Designing a nanobody against a TerB family protein

The target is a TerB family tellurite resistance protein from Sediminibacterium.

Target sequence: MKQLFVFISLLLAFGRLAAQSQELETLKVEMQKLAQLKLMLSEMKNGYQSLAKGYDALRDIGKTNFQLHQQQLDKLLLVSPELQRDPVIRQIQVSHQQIQTTCVSLLQEFRKTQLFRPDEIFQLDGQCKRIIHSCEADMEVLSRVLSPGKFRMSDGERKEVINSIRQSMETNMLKLDSLRMNYLRTFSERQQKVRDIQSLKRLNKIQ

Starting nanobody, numbered sequentially along the chain: QVQLQESGGGLVQAGGSLRLSCAASGNTFGRYSMGWYRQAPGKEREFVAAIYSDGSTLYADSVKGRFTISRDNAKNTVYLQMNSLKPEDTAVYYCASNGPQYWGQGTQVTVSS

Backbone model:
Amino acid sequence: MKQLFVFISLLLAFGRLAAQSQELETLKVEMQKLAQLKLMLSEMKNGYQSLAKGYDALRDIGKTNFQLHQQQLDKLLLVSPELQRDPVIRQIQVSHQQIQTTCVSLLQEFRKTQLFRPDEIFQLDGQCKRIIHSCEADMEVLSRVLSPGKFRMSDGERKEVINSIRQSMETNMLKLDSLRMNYLRTFSERQQKVRDIQSLKRLNKIQ
Amino acid sequence: QVQLQESGGGLVQAGGSLRLSCAASGNTFGRYSMGWYRQAPGKEREFVAAIYSDGSTLYADSVKGRFTISRDNAKNTVYLQMNSLKPEDTAVYYCASNGPQYWGQGTQVTVSS
């Protein structure tokens, strides 16, 4: 029953794979541009405050409004404790650790069987390394989004990036599981061929 | 991105030896498994040898005992030492990285009888 549920989840995720990858990269770039734009607005507001010096009432009003906007912009450098404790962050970390462990185990297990050609083991290693590299990129973005002072982002914007990272990590888990199942299928087929050959040899010896 | 450049190919007499080099660009060379493939005219590209990030090696049956793959992570370079060369080893030899994901341009090896 759990395997059927996981299988259904895998099928649903495949339709999102290409769109999620492009969307995540676009979202990462847009978040960085937004942080830069907000910083530039702070610089422009300093200039506005200087222009308000010409008349006491206007300068005082401009100064007060700019200080309020500066305080709001500075709050965007903070990361709320609630966001840092979000269970999704732990889910991402556990998935990353599981991917790393599974890749190592797959390589060791399939090397030991000696049922795979050297080029097939080279291919397995390459596919595992590509998945791990994608996960490392996701973890780098996660670390930056959770670090105070790195980006001027609202908690809502940070949550959106974190959820995109969760989805990207799920895609990487699906790729790894598909890879594992393909190699297990090949292993089972070749193991059965070895057993069949041994059975034929025993029959020929009886004859 | 990884860029691979092979060198060391050439003409050699049967029974001779040749050493191929593959220079890799990028900071992540030591994390990647590296390999050699070859393609003779009119044939499909075939696996020759691989060396993994942990230093372990694998060879195609046709080259075991004659070819040795090695790596120098400080120089970001993979080597293929080819001994006891045969005319059937004549091919374009390609360096490959990461399973393979990246390829070099190839270097010609010709073994005359």
């Amino acid at each position: 029953m759990k395997q059927l549920f996981v299988f259904i989840s895998l099928l649903l995720a495949f339709g999102r794979l290409a769109a999620q990858s492009q969307e995540l990269e676009t979202l990462k770039v847009e978040m960085q541009k937004l942080a830069q734009l907000k910083l530039m607005l702070s610089e422009m507001k300093n200039g506005y405050q200087s222009l308000a010096k010409g008349y006491d009432a206007l300068r005082d009003i401009g100064k007060t409004n700019f200080q309020l906007h500066q305080q709001q912009l500075d709050k965007l450098l903070l990361v709320s404790p609630e966001l840092q404790r979000d269970p999704v962050i732990r889910q991402i970390q556990v998935s990353h650790q599981q991917i790393q462990t599974t890749c190592v185990s797959l390589l060791q297990e399939f090397r030991k069987t000696q049922l795979f050609r050297p080029d097939e083991i080279f291919q397995l290693d390459g596919q595992c390394k590509r998945i791990i590299h994608s996960c490392e990129a996701d973890m780098e973005v996660l670390s930056r989004v959770l670090s105070p002072g790195k980006f001027r982002m609202s908690d809502g914007e940070r949550k959106e990036v974190i959820n995109s990272i969760r989805q990207s990590m799920e895609t990487n888990m699906l790729k790894l599981d598909s890879l594992r199942m393909n190699y297990l299928r090949t292993f089972s087929e070749r193991q059965q061929k070895v057993r069949d050959i041994q059975s034929l040899k025993r029959l020929n010896k009886i004859q | 991105q990884v860029q691979l450049q092979e060198s060391g190919g050439g003409l050699v007499q049967a029974g001779g030896s040749l050493r191929l080099s593959c220079a890799a660009s990028g900071n992540t060379f030591g994390r990647y498994s590296m390999g050699w493939y070859r393609q003779a005219p009119g044939k499909e590209r075939e696996f020759v040898a691989a060396i993994y990030s942990d230093g372990s090696t694998l060879y195609a049956d046709s080259v075991k005992g004659r070819f040795t793959i090695s790596r120098d992570n400080a120089k970001n370079t993979v080597y293929l030492q080819m001994n006891s060369l045969k005319p059937e080893d004549t091919a374009v030899y390609y360096c490959a990285s990461n399973g393979p994901q990246y390829w070099g341009q190839g270097t010609q090896v010709t073994v005359s009888s």

All structures and binding outcomes here are computed predictions, not measurements.

Problem: Round 1 makes G99Y/Q101E in the nanobody's CDR3 loop. What do an aromatic ring and a negative charge do there?

Solution: The pair comes out ahead in the prediction and becomes the working design. Where G99 only grazed the target, Y99 lies against target G126, K129 and R130 and hydrogen bonds to H133. E101 gives up glutamine's contact with target R130, while binder N98 trades its bond to R130 for bonds to target F122 and D125. The ring's added surface may help, but neither mutation is tested alone.

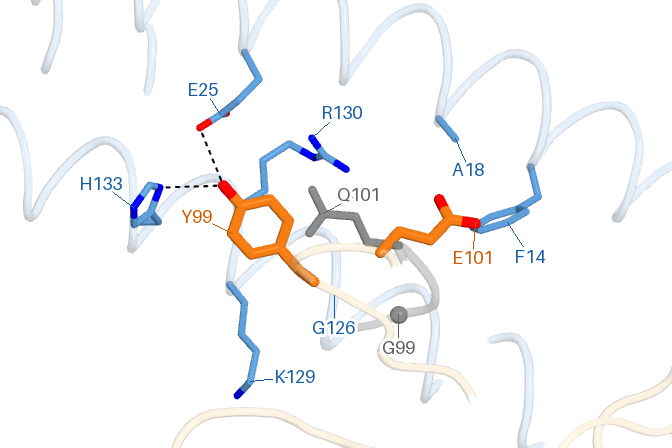
G99Y/Q101E near target G126, K129, R130 and H133, with old side chains gray, new ones orange and target residues blue. In every panel, a dashed line is a polar contact in that particular model; the text goes by what most predictions agree on, which may be fewer bonds.

Problem: Round 2 tries S53G/Y99G/E101Q. What happens when CDR3 reverts and CDR2 loses a hydroxyl?

Solution: It scores below the working design. Q101 regains target R130, but the tyrosine's contacts disappear, and glycine cannot replace the S53 hydrogen bond to target K129. Either loss could matter.

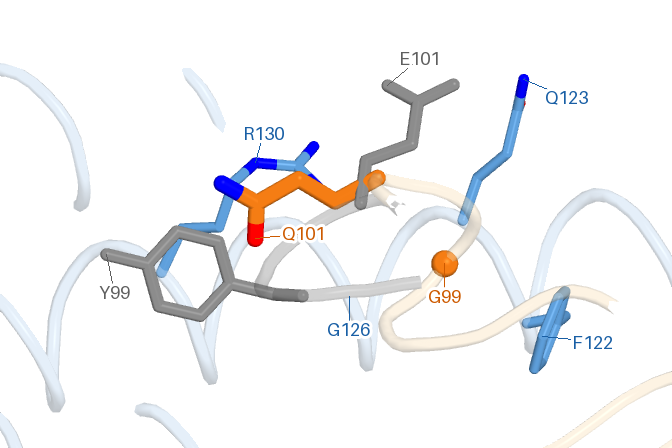
Y99G/E101Q beside target F122, Q123, G126 and R130.

Problem: Round 3 is Y52F/N98G/Y99G. How does the binder fare without a CDR2 hydroxyl and two CDR3 side chains?

Solution: This version scores above the working design and replaces it. Y52 hydrogen bonded to the backbone of target F122. F52 cannot, but it keeps touching target F122 and D125 and adds R111 and I121, suggesting that a nonpolar ring suits this patch. The glycines surrender their predecessors' side-chain contacts and instead bond through their backbones, G98 to target R130 and G99 to target Q123. The credit cannot be divided among the three.

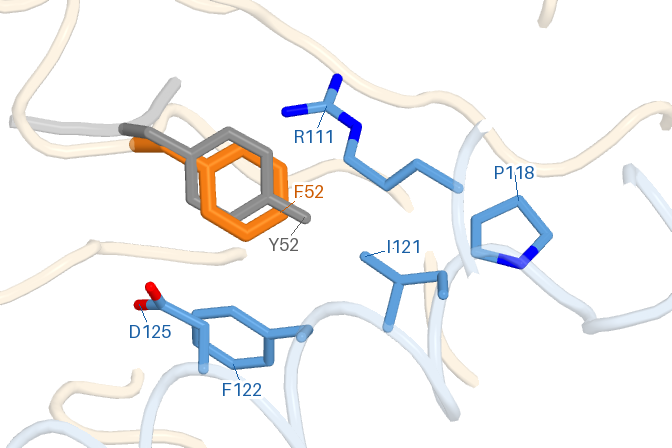
Y52F among target R111, P118, I121, F122 and D125.

Problem: In round 4, what comes of R31N/S53R/T57Y, which removes an arginine from CDR1 and enlarges two CDR2 residues?

Solution: The variant falls behind in the prediction. R31 formed a salt bridge with target E136 and a hydrogen bond with H133, and the shorter, neutral N31 makes neither, a plausible cause. R53 finds no lasting partner, and Y57 only brushes target R111, as threonine did.

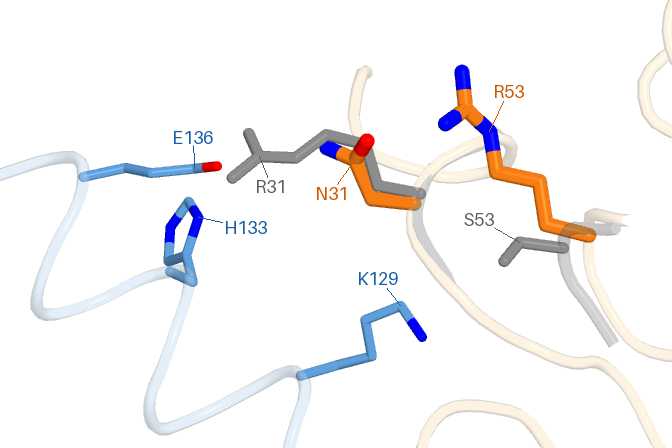
R31N/S53R with target K129, H133 and E136.

Problem: Round 5 changes all three loops with Y32N/S56I/G98N. How do two amides and a hydrophobic side chain compare?

Solution: They come out ahead and are carried forward. S56 hydrogen bonded to target R111, whereas I56 rests against it, a reminder that arginine offers nonpolar surface as well as charge. Nearby, binder D54 gains a salt bridge to that arginine, and binder S53 a hydrogen bond to target K129. N98 keeps the backbone bond to target R130 and adds contact with K129. Together these gains apparently outweigh several losses, including the Y32 ring's contact with target H133.

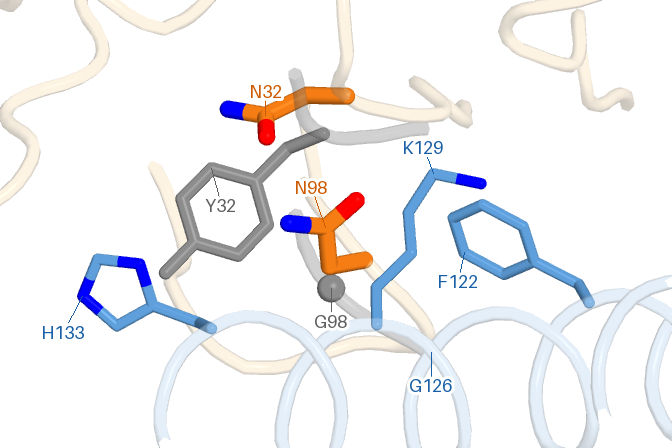
Y32N/G98N near target F122, G126, K129 and H133.

Problem: Does T28N/E101S, a pair of polar swaps in CDR1 and CDR3, make a difference in round 6?

Solution: The prediction is about level, so the working design stays. Neither residue at binder position 28 steadily touches the target. E101, by now back against target R130, gives way to a serine that hydrogen bonds to it, seemingly an even trade.

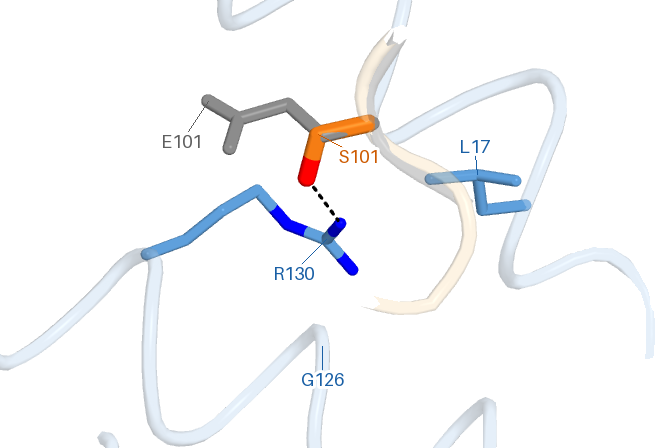
E101S with target L17, G126 and R130.

Problem: Round 7 puts two hydroxyls into CDR2 with F52Y/I56T. How does a more polar loop do?

Solution: It scores far below the working design, and the pose shifts. Y52 bonds to the backbone of target F122 again but loses D125, while T56 lets go of target R111. Binder S53 also loses its bond to target K129. Nonpolar contact here may be worth more than the recovered hydrogen bond.

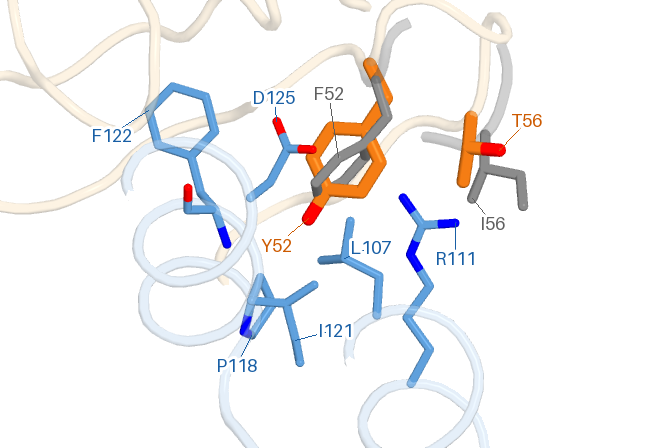
F52Y/I56T among target R111, I121, F122 and D125.

Problem: What does round 8's G30S/E101S do, with one new serine in CDR1 and another in CDR3?

Solution: It roughly ties and is not kept. Binder position 30 has no stable contact either way, and S101 again hydrogen bonds to target R130. Binder N98 loses its backbone bond to that arginine as binder P100 settles against target F122, perhaps offsetting it.

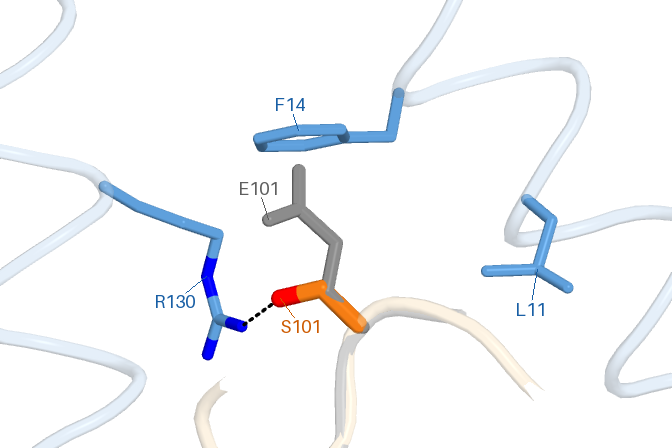
E101S near target L11, F14 and R130.

Problem: Round 9 makes S33T/Y59F/G99I. What follows from branched side chains in CDR1 and CDR3 and one less hydroxyl in CDR2?

Solution: The variant lands far behind, with no reliable predicted placement and so no new contacts to explain it. S33 touched target F122 and hydrogen bonded to D125, while Y59 and G99 only skimmed the target. Crowding near target F122 is one possibility.

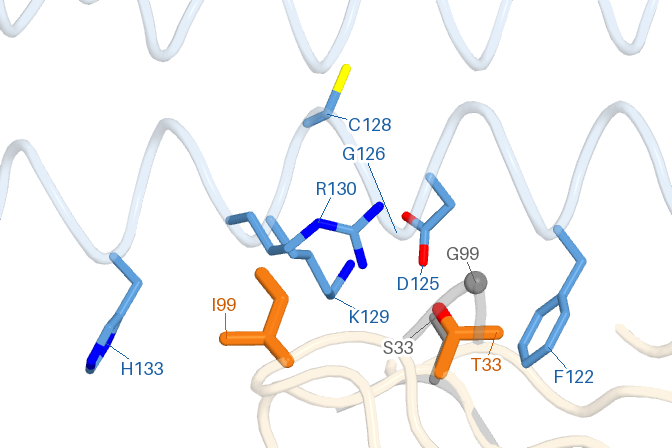
S33T/G99I overlaid near target F122, D125, G126 and K129.

Problem: How do the larger CDR2 and CDR3 side chains of S53K/G99T/E101F fare in round 10?

Solution: They score below the working design, in a shifted pose. K53 touches target K129 without serine's hydrogen bond, bringing like charges together. T99 reaches target K129, R130 and H133, and F101 leaves R130 for target F122 and Q123. The new packing seems not to repay the lost polar contacts.

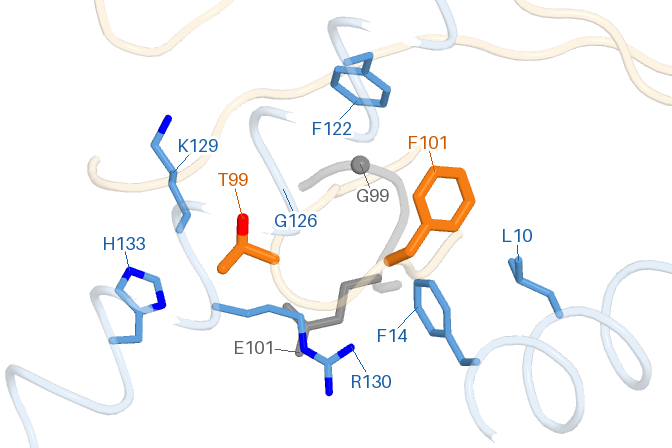
G99T/E101F with target F122, K129, R130 and H133.

Problem: Round 11 tests N32R/F52V/N98S. What if CDR1 gains a charge while CDR2 and CDR3 lose bulk?

Solution: The prediction puts it far behind, and the binder shifts. Of the ring's partners, V52 keeps target D125 but loses I121 and F122, probably because valine is too short. S98 exchanges target K129 and R130 for F122, and binder D54 loses its salt bridge. R32, like asparagine, hardly reaches target K129.

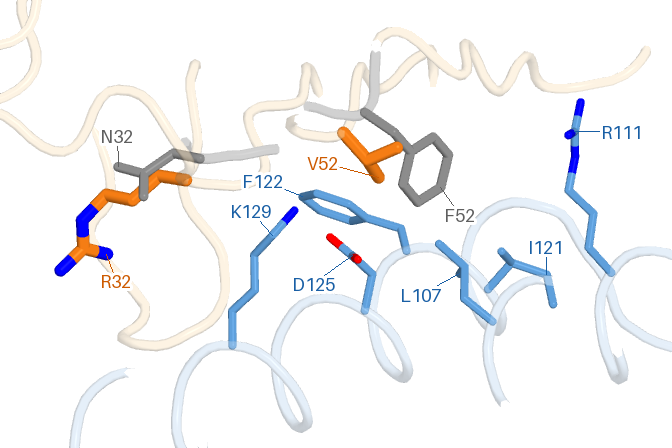
N32R/F52V near target R111, I121, F122, D125 and K129.

Problem: Where does round 12's A96W/G99N/E101Y, which adds two aromatics and an amide to CDR3, lead?

Solution: It scores far below the working design and docks differently. The old residues lay near target F122 and R130. Now W96 meets target A137, N99 hydrogen bonds to target S134, S168 and N172, and Y101 lies along target R130, H133 and S134. The enlarged loop may not fit the original site.

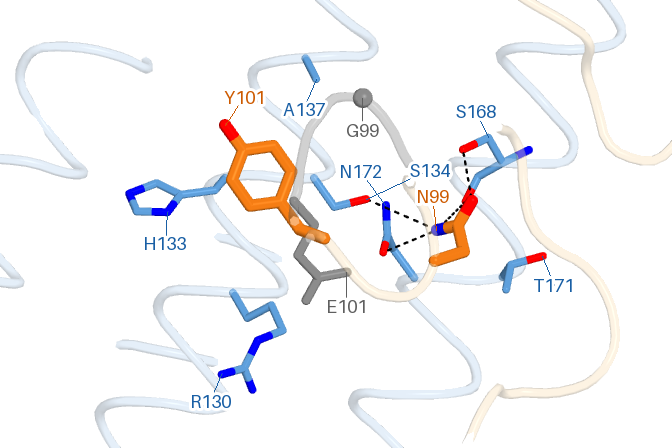
G99N/E101Y beside target R130, H133, S134, S168 and N172.

Problem: Round 13 is S33A/S53P/P100D. What is the effect of replacing serines in CDR1 and CDR2 and adding an acid to CDR3?

Solution: This one comes out behind. A33 still touches target F122 but has no hydroxyl for D125, and P53 loses the bond to target K129. D100 gains target Q123, where proline made only glancing contacts, but binder F52 slips off target F122. The missing hydrogen bonds likely contribute.

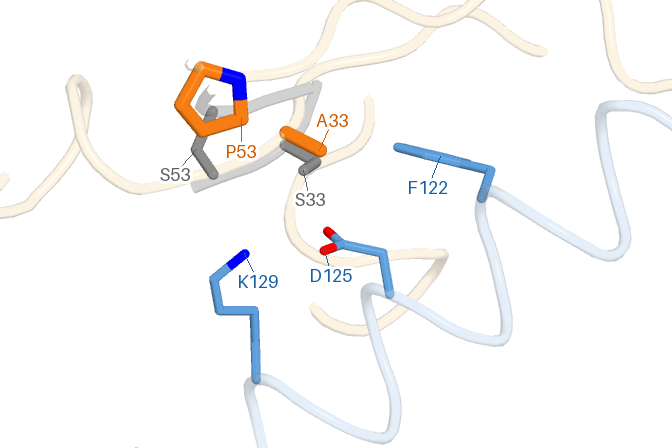
S33A/S53P with target F122, D125 and K129.

Problem: In round 14, how does F52M/N98Y/G99L do, pairing a flexible CDR2 side chain with a bulkier CDR3?

Solution: It scores far below the working design. M52 retains only target D125, hinting that hydrophobicity alone cannot replace the ring. Y98 touches target G126 instead of K129 and R130, and L99, like glycine, makes little contact. Binder E101 also loses target R130.

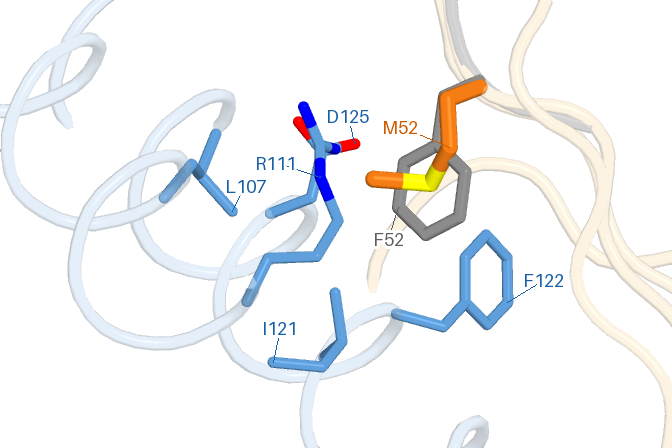
F52M among target L107, R111, I121, F122 and D125.

Problem: Round 15 tries F52H/G99N/P100S. What do a polar CDR2 ring and a more polar CDR3 bring?

Solution: They come out far behind, and the modelled pose is too uncertain to reveal why. Histidine may suit target I121 and F122 less well than phenylalanine did. G99 and P100 made little contact, but glycine's flexibility and proline's rigidity could both shape the loop.

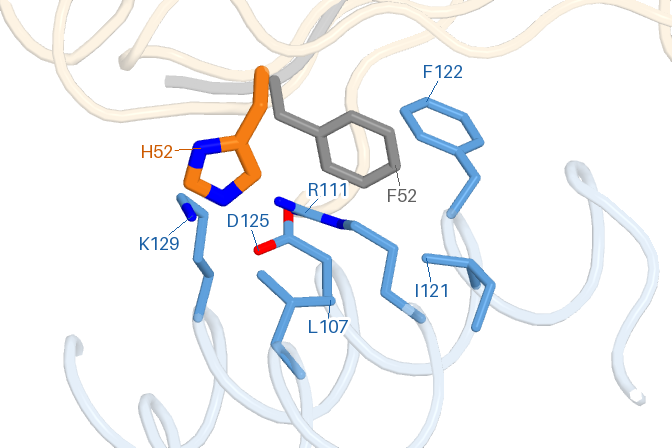
F52H overlaid near target R111, I121, F122 and D125.

Problem: What happens in round 16, when L58I/N98D/G99K moves a branch point in CDR2 and adds two charges to CDR3?

Solution: The result is far below the working design, without a trustworthy pose to interpret. L58 had covered target P118 and I121, and N98 had engaged target K129 and R130. A lysine at binder position 99 might be unwelcome near those positive charges, though that is conjecture.

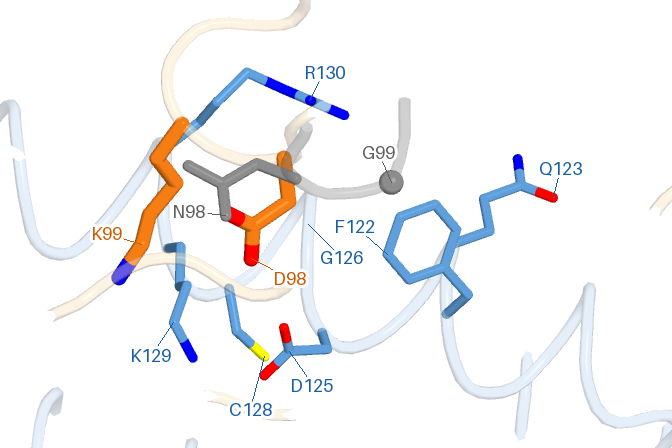
N98D/G99K overlaid near target F122, G126, K129 and R130.

The best design is the one from round 5, which scores far above the start and has a confidently predicted interface. Its net mutations are Y32N/Y52F/S56I/Q101E.

Final sequence: QVQLQESGGGLVQAGGSLRLSCAASGNTFGRNSMGWYRQAPGKEREFVAAIFSDGITLYADSVKGRFTISRDNAKNTVYLQMNSLKPEDTAVYYCASNGPEYWGQGTQVTVSS

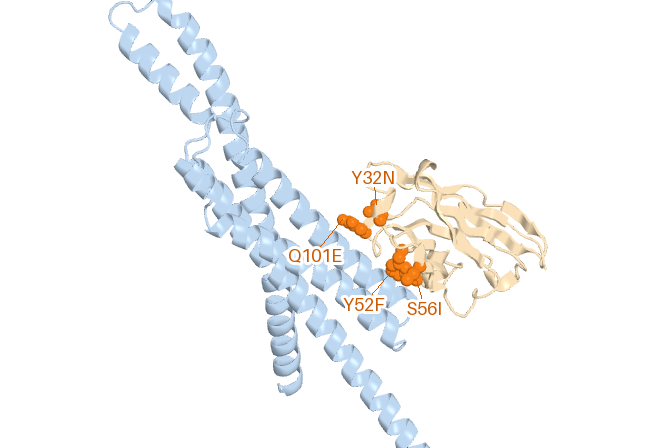
The whole final complex, with the target pale blue, the binder pale orange and side chains that differ from the start as orange spheres.

The predictions favor nonpolar cover for target P118, I121 and F122, supplied by binder A50, F52 and L58 and framework residues Y37 and F47. Phenylalanine looks best at 52: every variant that replaces it falls far behind, although each carries other mutations too.

Around that patch, they favor complementary partners for the target's charges: binder R31 for target E136, the small hydroxyls of binder S33 and S53 for target D125 and K129, and acidic D54 with hydrophobic I56 on the binder for target R111. In CDR3, N98 sits against target K129 and R130, and glutamate or serine serves about equally at 101.

The predictions argue against removing those serines at 33 and 53, making positions 52 and 56 polar, or enlarging G99 in the final design. Tyrosine at 99 is part of an early gain, but every later replacement of that glycine, always alongside other mutations, comes out behind.